Researcher: The target is a PadR family transcriptional regulator from Micrococcales, possibly one domain of it: MNMRFPFSLGVKHRLSGHVMIEPMKEPGALREWQRGVLSPGVLATLADGAAHGYAIAQYLQHMGIGSLKVGILYPVLNRLEADGLVNSHWSEGDRGPGKKVFEITVLGSQQLQSMREEWPRFATAVANLLDADVARPQN

The starting nanobody, numbered sequentially rather than by an antibody scheme, is: QVQLQESGGGLVQAGGSLRLSCAASGNIFHLLIMGWYRQAPGKEREFVAGILGRRTKYADSVKGRFTISRDNAKNTVYLQMNSLKPEDTAVYYCAAYNINKEKLYWGQGTQVTVSS

Co-folded model of the target and the binder:
């Protein structure tokens, strides 16, 4: 059964014997914007529960942040851990090495709440600088 | 690995409302894209609504009448259906997509029948 899920990027289906994948090229400017929001993005992802790095990257992609390179995400995770905003532990693997699982701390949740409160003002300022609307796109 | 249990279907008059619920088992609810699909007799299953975090998406045919929401404490997603029409008659399926495992899970479905 080839069914499309609402938020799946690159969910493949056969059409006339050809696999259709939506090609997305990330402009350099968008990559810099991604880097600027990875900390709040990671904390927000972990606010709903623990996750390993691959799951965090996929979550951010499905939320519309765009493709993420592994080399960008893990330095952010390491910094957040060093700052006490997340913790990590190894999960047991059935047949291989465990996966490092991250979870938000109480301090991380407090920081996330502060970021949530400050974001609307910051986003409005950026929109004014860019002469752009801040309205959220509808799905 | 993920089990989905729908509830809330039934018979309702046109113009009425129903709320569907879907409880998800397992400890990964925060990693699930949750959604509702429906299938009327003789038709293909079609997308109705989906949710991940606070991001929502709706089929055009239900926009403004249906609202999807979630309660992370109860591992449950809801579909509030207002202003129901006879063409909304279908079996409604809860669906969950595990973004980490890239696996899709389906509930057994719940019947919604809208009489004129």
């Amino acid at each position: 059964m080839n069914m499309r899920f609402p938020f799946s990027l690159g969910v493949k289906h056969r059409l006339s014997g050809h696999v259709m994948i939506e090609p997305m090229k990330e402009p350099g400017a968008l990559r810099e914007w991604q880097r600027g929001v990875l900390s709040p993005g990671v904390l927000a992802t972990l606010a709903d529960g623990a996750a390993h790095g691959y799951a965090i990257a996929q979550y951010l992609q499905h939320m519309g942040i765009g493709s993420l390179k592994v080399g960008i995400l893990y330095p952010v995770l390491n910094r957040l851990e060093a700052d006490g905003l997340v913790n990590s532990h190894w999960s047991e693997g059935d047949r291989g090495p465990g996966k490092k699982v991250f979870e938000i701390t109480v301090l991380g949740s407090q920081q996330l709440q502060s970021m949530r409160e400050e974001w609307p003002r910051f986003a409005t300022a950026v929109a004014n600088l860019l002469d752009a609307d801040v309205a959220r796109p509808q799905n | 690995q993920v089990q989905l249990q729908e509830s809330g279907g039934g018979l309702v008059q046109a113009g009425g409302s129903l709320r569907l619920s879907c409880a998800a088992s397992g400890n990964i609810f925060h990693l699930l894209i949750m959604g509702w699909y429906r299938q009327a007799p003789g038709k293909e299953r079609e997308f109705v609504a989906g949710i991940l975090g606070r991001r929502t998406k709706y089929a055009d045919s239900v926009k403004g009448r249906f609202t999807i929401s979630r309660d992370n404490a109860k591992n449950t997603v809801y579909l509030q259906m207002n202003s129901l029409k006879p063409e909304d008659t279908a079996v409604y399926y809860c669906a969950a997509y595990n973004i980490n495992k890239e696996k899709l899970y389906w509930g057994q479905g719940t019947q919604v029948t809208v009489s004129s």

How does it sit?

Modeller: The structures and binding outcomes here are all computed predictions, not measured results. The binder's I33, L52, R55 and I99 gather around the target's helical H62, with the first three also touching F7 in its N-terminal loop. The binder's H30 and N100 reach the target loop spanning G49 to H52.

Researcher: Take H to G at position 30 in CDR1 and G to K at position 53 in CDR2. H30 touches target D48 and G49 and hydrogen-bonds to A50's backbone, while G53 grazes target Y59.

Modeller: The modelled interaction gets stronger, so this becomes the working design. The pose shifts, and binder L31 gains target D48, G49 and Y59. K53 lies against target M63 and forms a salt bridge with D48, despite the positive R116 nearby. That bridge may outweigh the hydrogen bonds lost, though neither replacement is isolated.

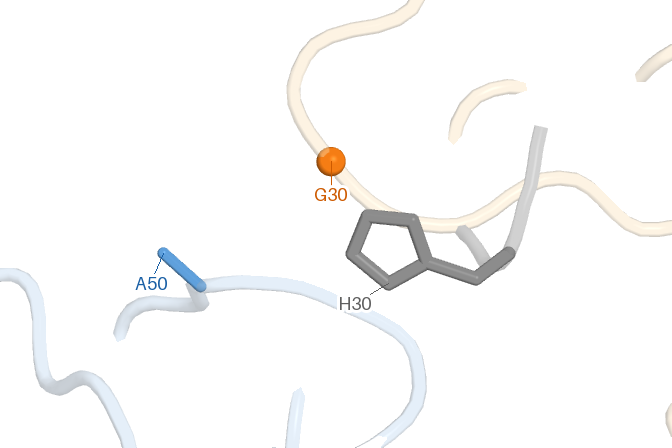
H to G at position 30 near target A50, with the old binder overlaid on the new pose (old side chain gray, new orange, target blue). In every panel, a dashed line is a polar contact in that particular model; only those that persist from model to model count as bonds in the text.

Researcher: What about L to V at position 31 and L to Y at position 52? L31 touches target D48, G49 and Y59, and L52 touches Y59, H62 and M63.

Modeller: That design is much less likely to bind, by the model, and is dropped. No reliable pose emerges. Valine may fall short or tyrosine may crowd the helix, but there are no contacts to check.

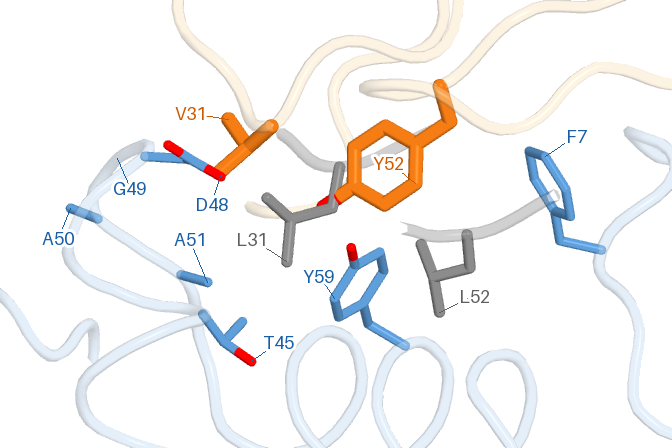
Replacements at positions 31 and 52, with target F7, D48, G49 and Y59.

Researcher: And I to W at position 33 with N to K at position 100? I33 contacts target F7 and H62, and N100 hydrogen-bonds to the target backbone at A50 and H52.

Modeller: The pair is predicted to be severely damaging and is discarded. The binder's placement becomes uncertain. Possibly tryptophan is too bulky, or lysine cannot reproduce the short amide's hydrogen bonds.

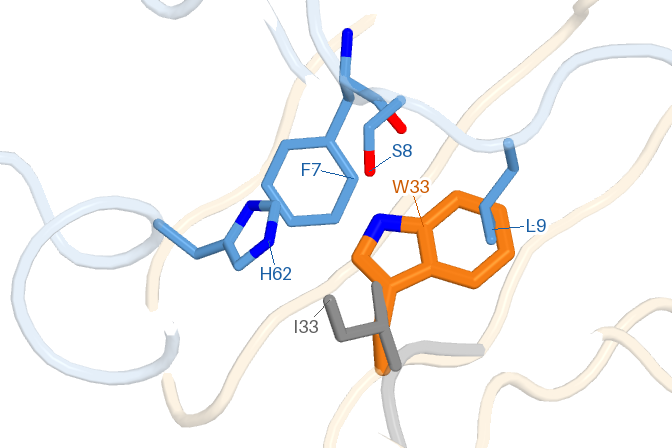
I to W at position 33, overlaid on the earlier pose, with target F7, L9 and H62.

Researcher: Consider K to E at position 57 and Y to S at position 58. Both CDR2 residues touch the target's terminal N139.

Modeller: This is computed to be favorable, and both join the working design. In a shifted pose, E57 forms a salt bridge with target R4, rests on P6 and F7, and hydrogen-bonds to F7's backbone. S58 only brushes R4, while binder Y37 gains target M3 and R4. A better hold on the N-terminal loop probably helps.

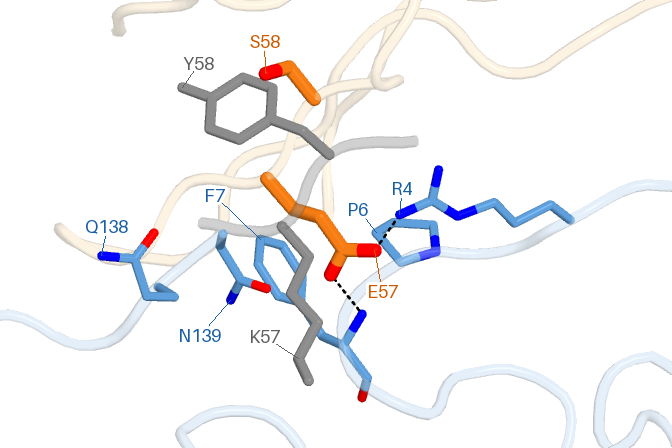
Replacements at positions 57 and 58, with target R4, P6, F7 and N139.

Researcher: What follows from K to G at position 53 and L to D at position 104? K53 pairs with target D48, and L104 in CDR3 touches target F5.

Modeller: The design is inferior by the score, so neither stays. D104 meets target S8 and L9 instead, and the binder moves, losing the salt bridges to target D48 and R4. Those losses, or a charge replacing a greasy contact, could explain it.

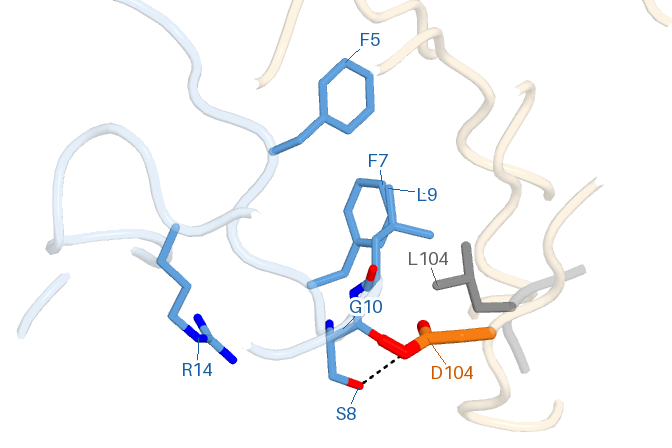
L to D at position 104, with target F5, S8 and L9.

Researcher: Now R to W at position 55 and I to F at position 99. R55 touches target F7 and M63 and hydrogen-bonds to H62's backbone. I99 contacts target A55, Y59 and H62.

Modeller: The modelled interaction gets weaker, and the working design stands. W55 keeps only target F7, while F99 trades A55 for Q58. The pose moves and binder E57 loses its salt bridge. Tryptophan may fit poorly beside target M63, though this pair cannot settle that.

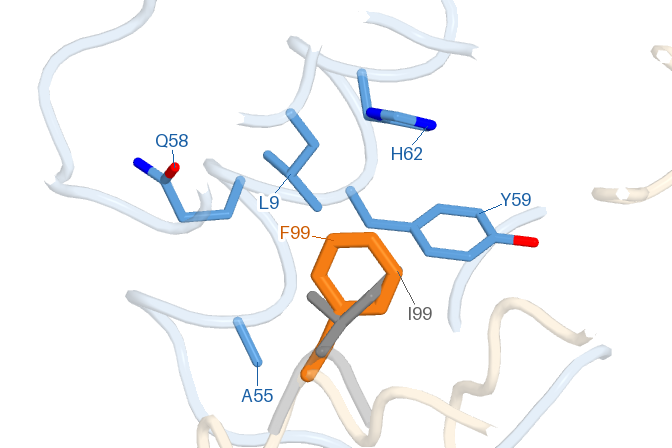
I to F at position 99, with target A55, Q58, Y59 and H62.

Researcher: How about I to L at position 33, L to F at position 52 and Y to H at position 97? I33 and L52 share target F7 and H62, and Y97 touches target L9.

Modeller: Together they are computed to be highly unfavorable and are set aside. No dependable pose remains. The shared patch may be sensitive to side-chain shape, but the new histidine could also contribute.

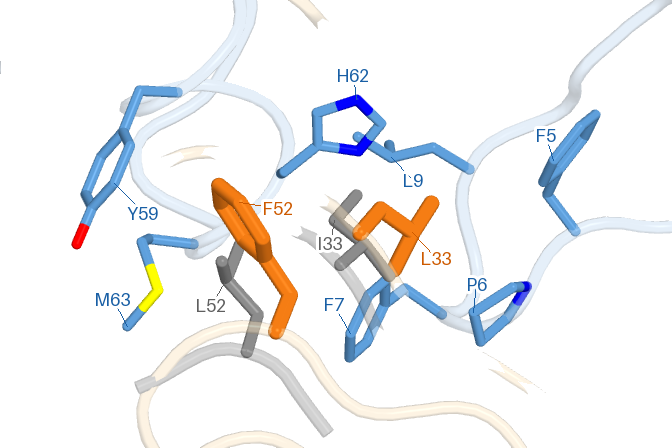
Replacements at positions 33 and 52, with target F7, Y59, H62 and M63.

Researcher: Take L to A at position 52, N to Q at position 100 and L to F at position 104. L52 spans target F7, Y59, H62 and M63, N100 bonds to target A50 and H52, and L104 meets target F5.

Modeller: This design is far inferior by the score and goes no further. A52 reaches only target F7, Q100 touches the loop without the hydrogen bonds, and F104 keeps target F5. Lost packing and lost bonds are both plausible causes.

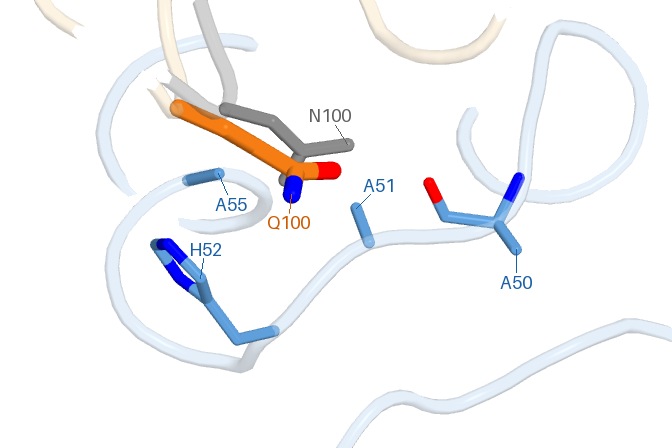
N to Q at position 100, with target A50, A51, H52 and A55.

Researcher: And L to T at position 52 with R to K at position 55? Both old residues contact target F7, H62 and M63.

Modeller: By the model, binding becomes much less likely, so both are rejected. T52 loses target H62, and K55 loses F7 while keeping its hydrogen bond. As the pose shifts, binder E57 also loses its salt bridge. Smaller, polar threonine probably fills this hydrophobic patch less well.

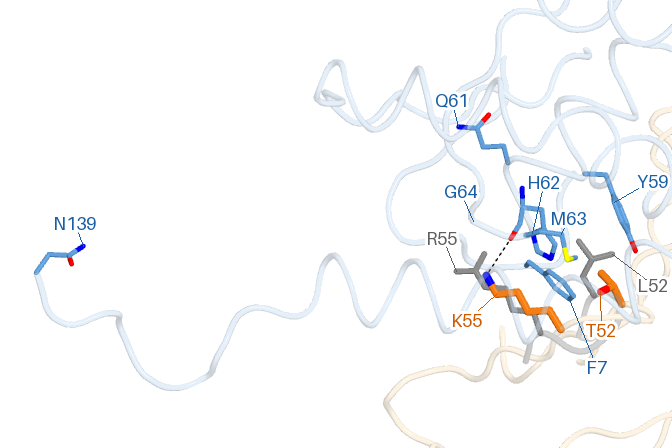
Replacements at positions 52 and 55, with target F7, Y59, H62 and M63.

Researcher: What of G to S at position 30 with I to F at position 99? G30 skims target D48 and Y59, and I99 rests on target A55, Y59 and H62.

Modeller: They are predicted to be tolerated, with no clear gain, so the working design is unchanged. S30 hardly touches the target. F99 keeps isoleucine's partners and adds target Q58, suggesting there is room for a ring.

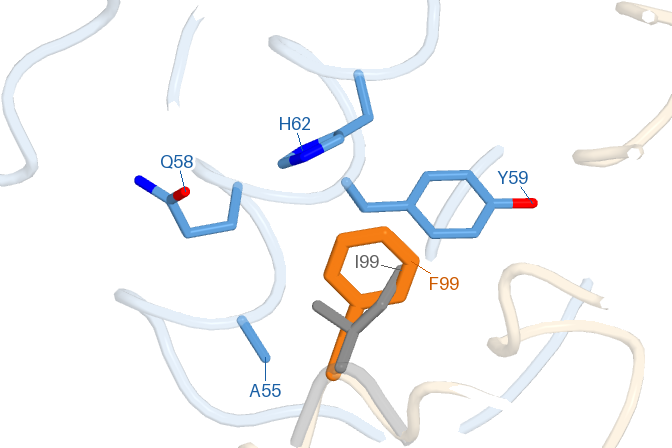
I to F at position 99, beside target A55, Q58, Y59 and H62.

Researcher: Consider I to Y at position 33, I to V at position 51 and I to G at position 99. I33 links target F7 and H62, I51 grazes F7, and I99 lies on the target helix.

Modeller: The modelled interaction gets much weaker, and none is kept. The binder repositions, with Y33 on target F5, P6 and F7 but off H62. V51 has no lasting contact and G99 very little. Losing both isoleucines' packing against the target helix is a likely cause.

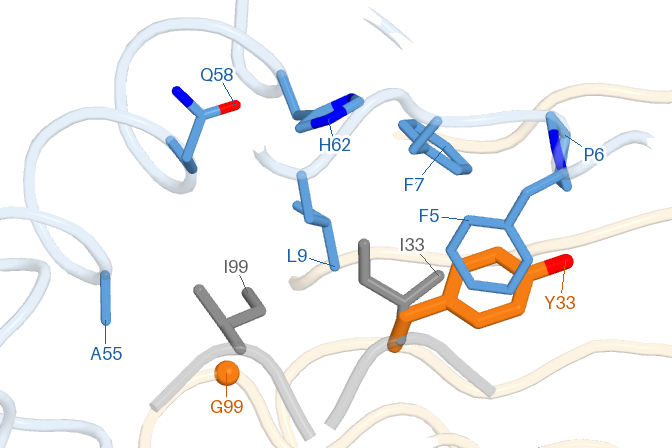
Replacements at positions 33 and 99, with target F5, F7, A55 and H62.

Researcher: Then I to L at position 99 and N to S at position 100? I99 covers target A55, Y59 and H62, while N100 bonds to the target loop.

Modeller: That is computed to be unfavorable and is not adopted. L99 retains only target Y59, and S100 only a backbone hydrogen bond to H52. Leucine's different branching and serine's shorter reach may each matter.

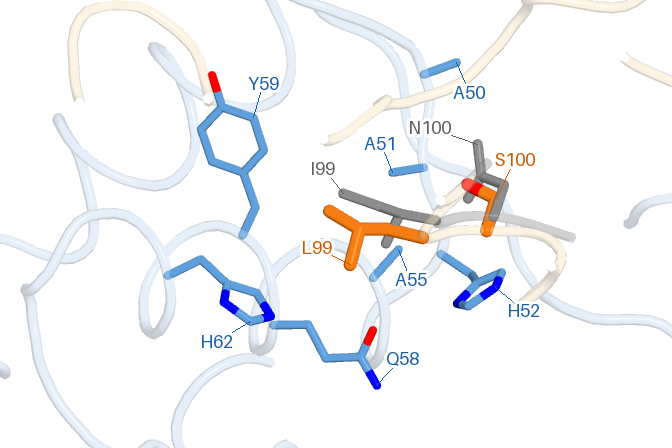
Replacements at positions 99 and 100, with target A50, H52, Y59 and H62.

Researcher: What about I to G at position 33 and S to Y at position 58? I33 sits against target F7 and H62, and S58 brushes target R4.

Modeller: The prediction is heavy damage, so the working design holds. G33 merely grazes target F5, and Y58 finds no stable partner. The pose shifts, and binder Y37 lets go of target M3 and R4. Removing isoleucine may leave the target's N-terminal loop unsupported.

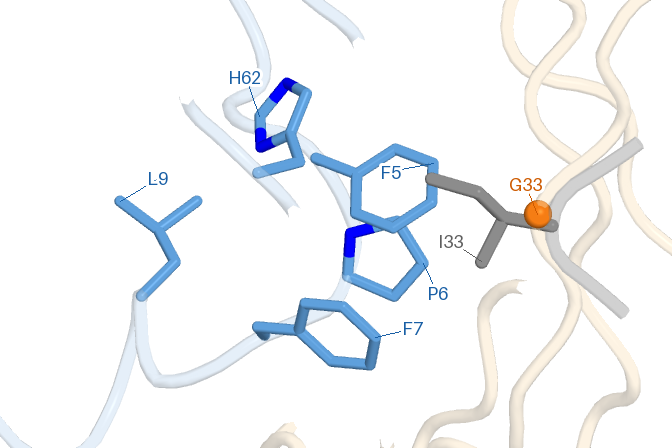
I to G at position 33, with target F5, F7 and H62.

Researcher: Take F to I at position 29, R to L at position 55 and I to F at position 99. F29 has no consistent target contact, R55 meets target F7, H62 and M63, and I99 meets A55, Y59 and H62.

Modeller: This combination is predicted to be advantageous and becomes the working design. I29 stays off the target. L55 keeps target F7 and M63 without the hydrogen bond, and F99 adds Q58. Since F99 brings no gain in the earlier pairings, leucine's fit between hydrophobic neighbours may matter, although I29 could contribute indirectly.

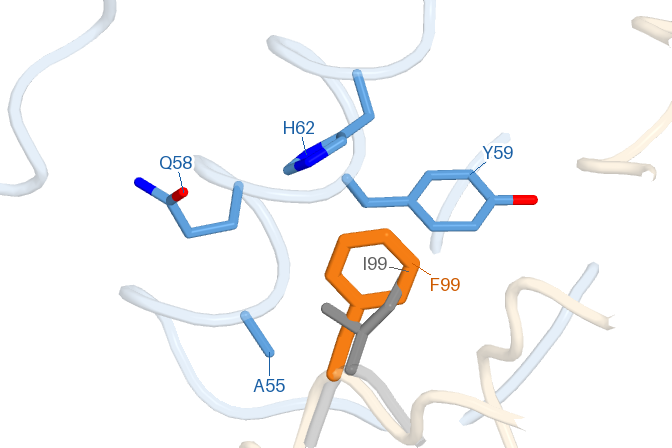
I to F at position 99, shown with target A55, Q58, Y59 and H62.

Researcher: And F to Y at position 99 with L to M at position 104? F99 covers target A55, Q58, Y59 and H62, and L104 only skims target M3.

Modeller: The design is about level by the score, so neither is carried forward. Y99 adds a hydrogen bond to target H62, and M104 reaches target F5. The contacts don't explain why no gain follows.

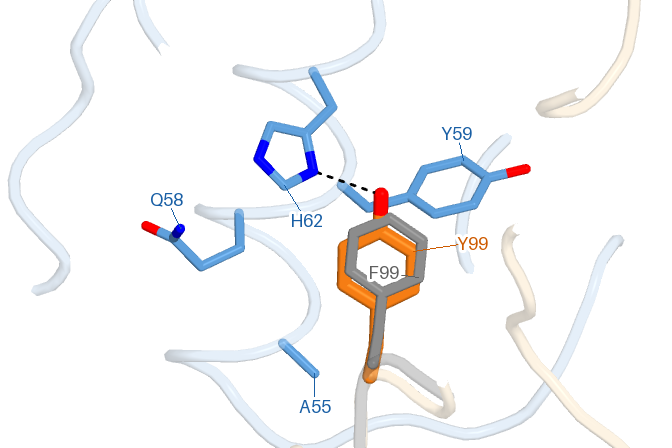
F to Y at position 99, with target A55, Q58, Y59 and H62.

Researcher: Which design is best overall?

Modeller: The one carrying I29, G30, K53, L55, E57, S58 and F99. It is far more likely to bind than the start, by the model, and its interface is predicted with confidence: QVQLQESGGGLVQAGGSLRLSCAASGNIIGLLIMGWYRQAPGKEREFVAGILKRLTESADSVKGRFTISRDNAKNTVYLQMNSLKPEDTAVYYCAAYNFNKEKLYWGQGTQVTVSS

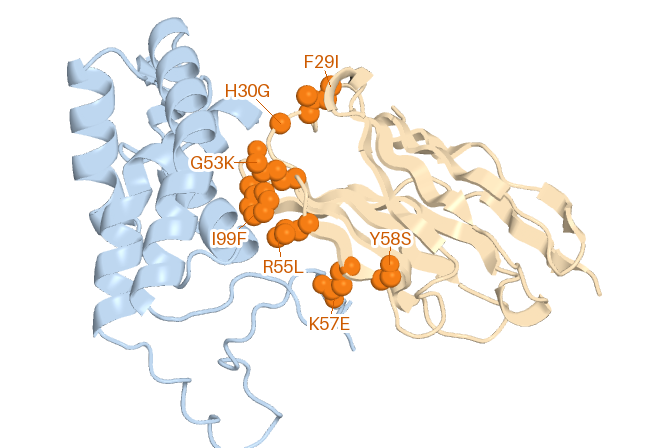
The final complex, target pale blue and binder pale orange, with side chains that differ from the start as orange spheres.

Researcher: What does this target want from a binder?

Modeller: The predictions favor aliphatic side chains around target F7, Y59, H62 and M63, supplied by binder I33, L52 and L55, with F99 or Y99 along the helix. Around that core they favor binder L31 beside target G49, a positive K53 facing target D48, and N100's short amide bonding to the target's A50 to H52 loop. Binder E57 and Y37 hold the backbone of the target's N-terminal loop, though E57's salt bridge is absent from the final model.

They argue against resizing or reshaping binder positions 33 and 52, shrinking 99, replacing N100 or putting tryptophan at 55. Each of those comes with other replacements, so the individual blame remains an inference.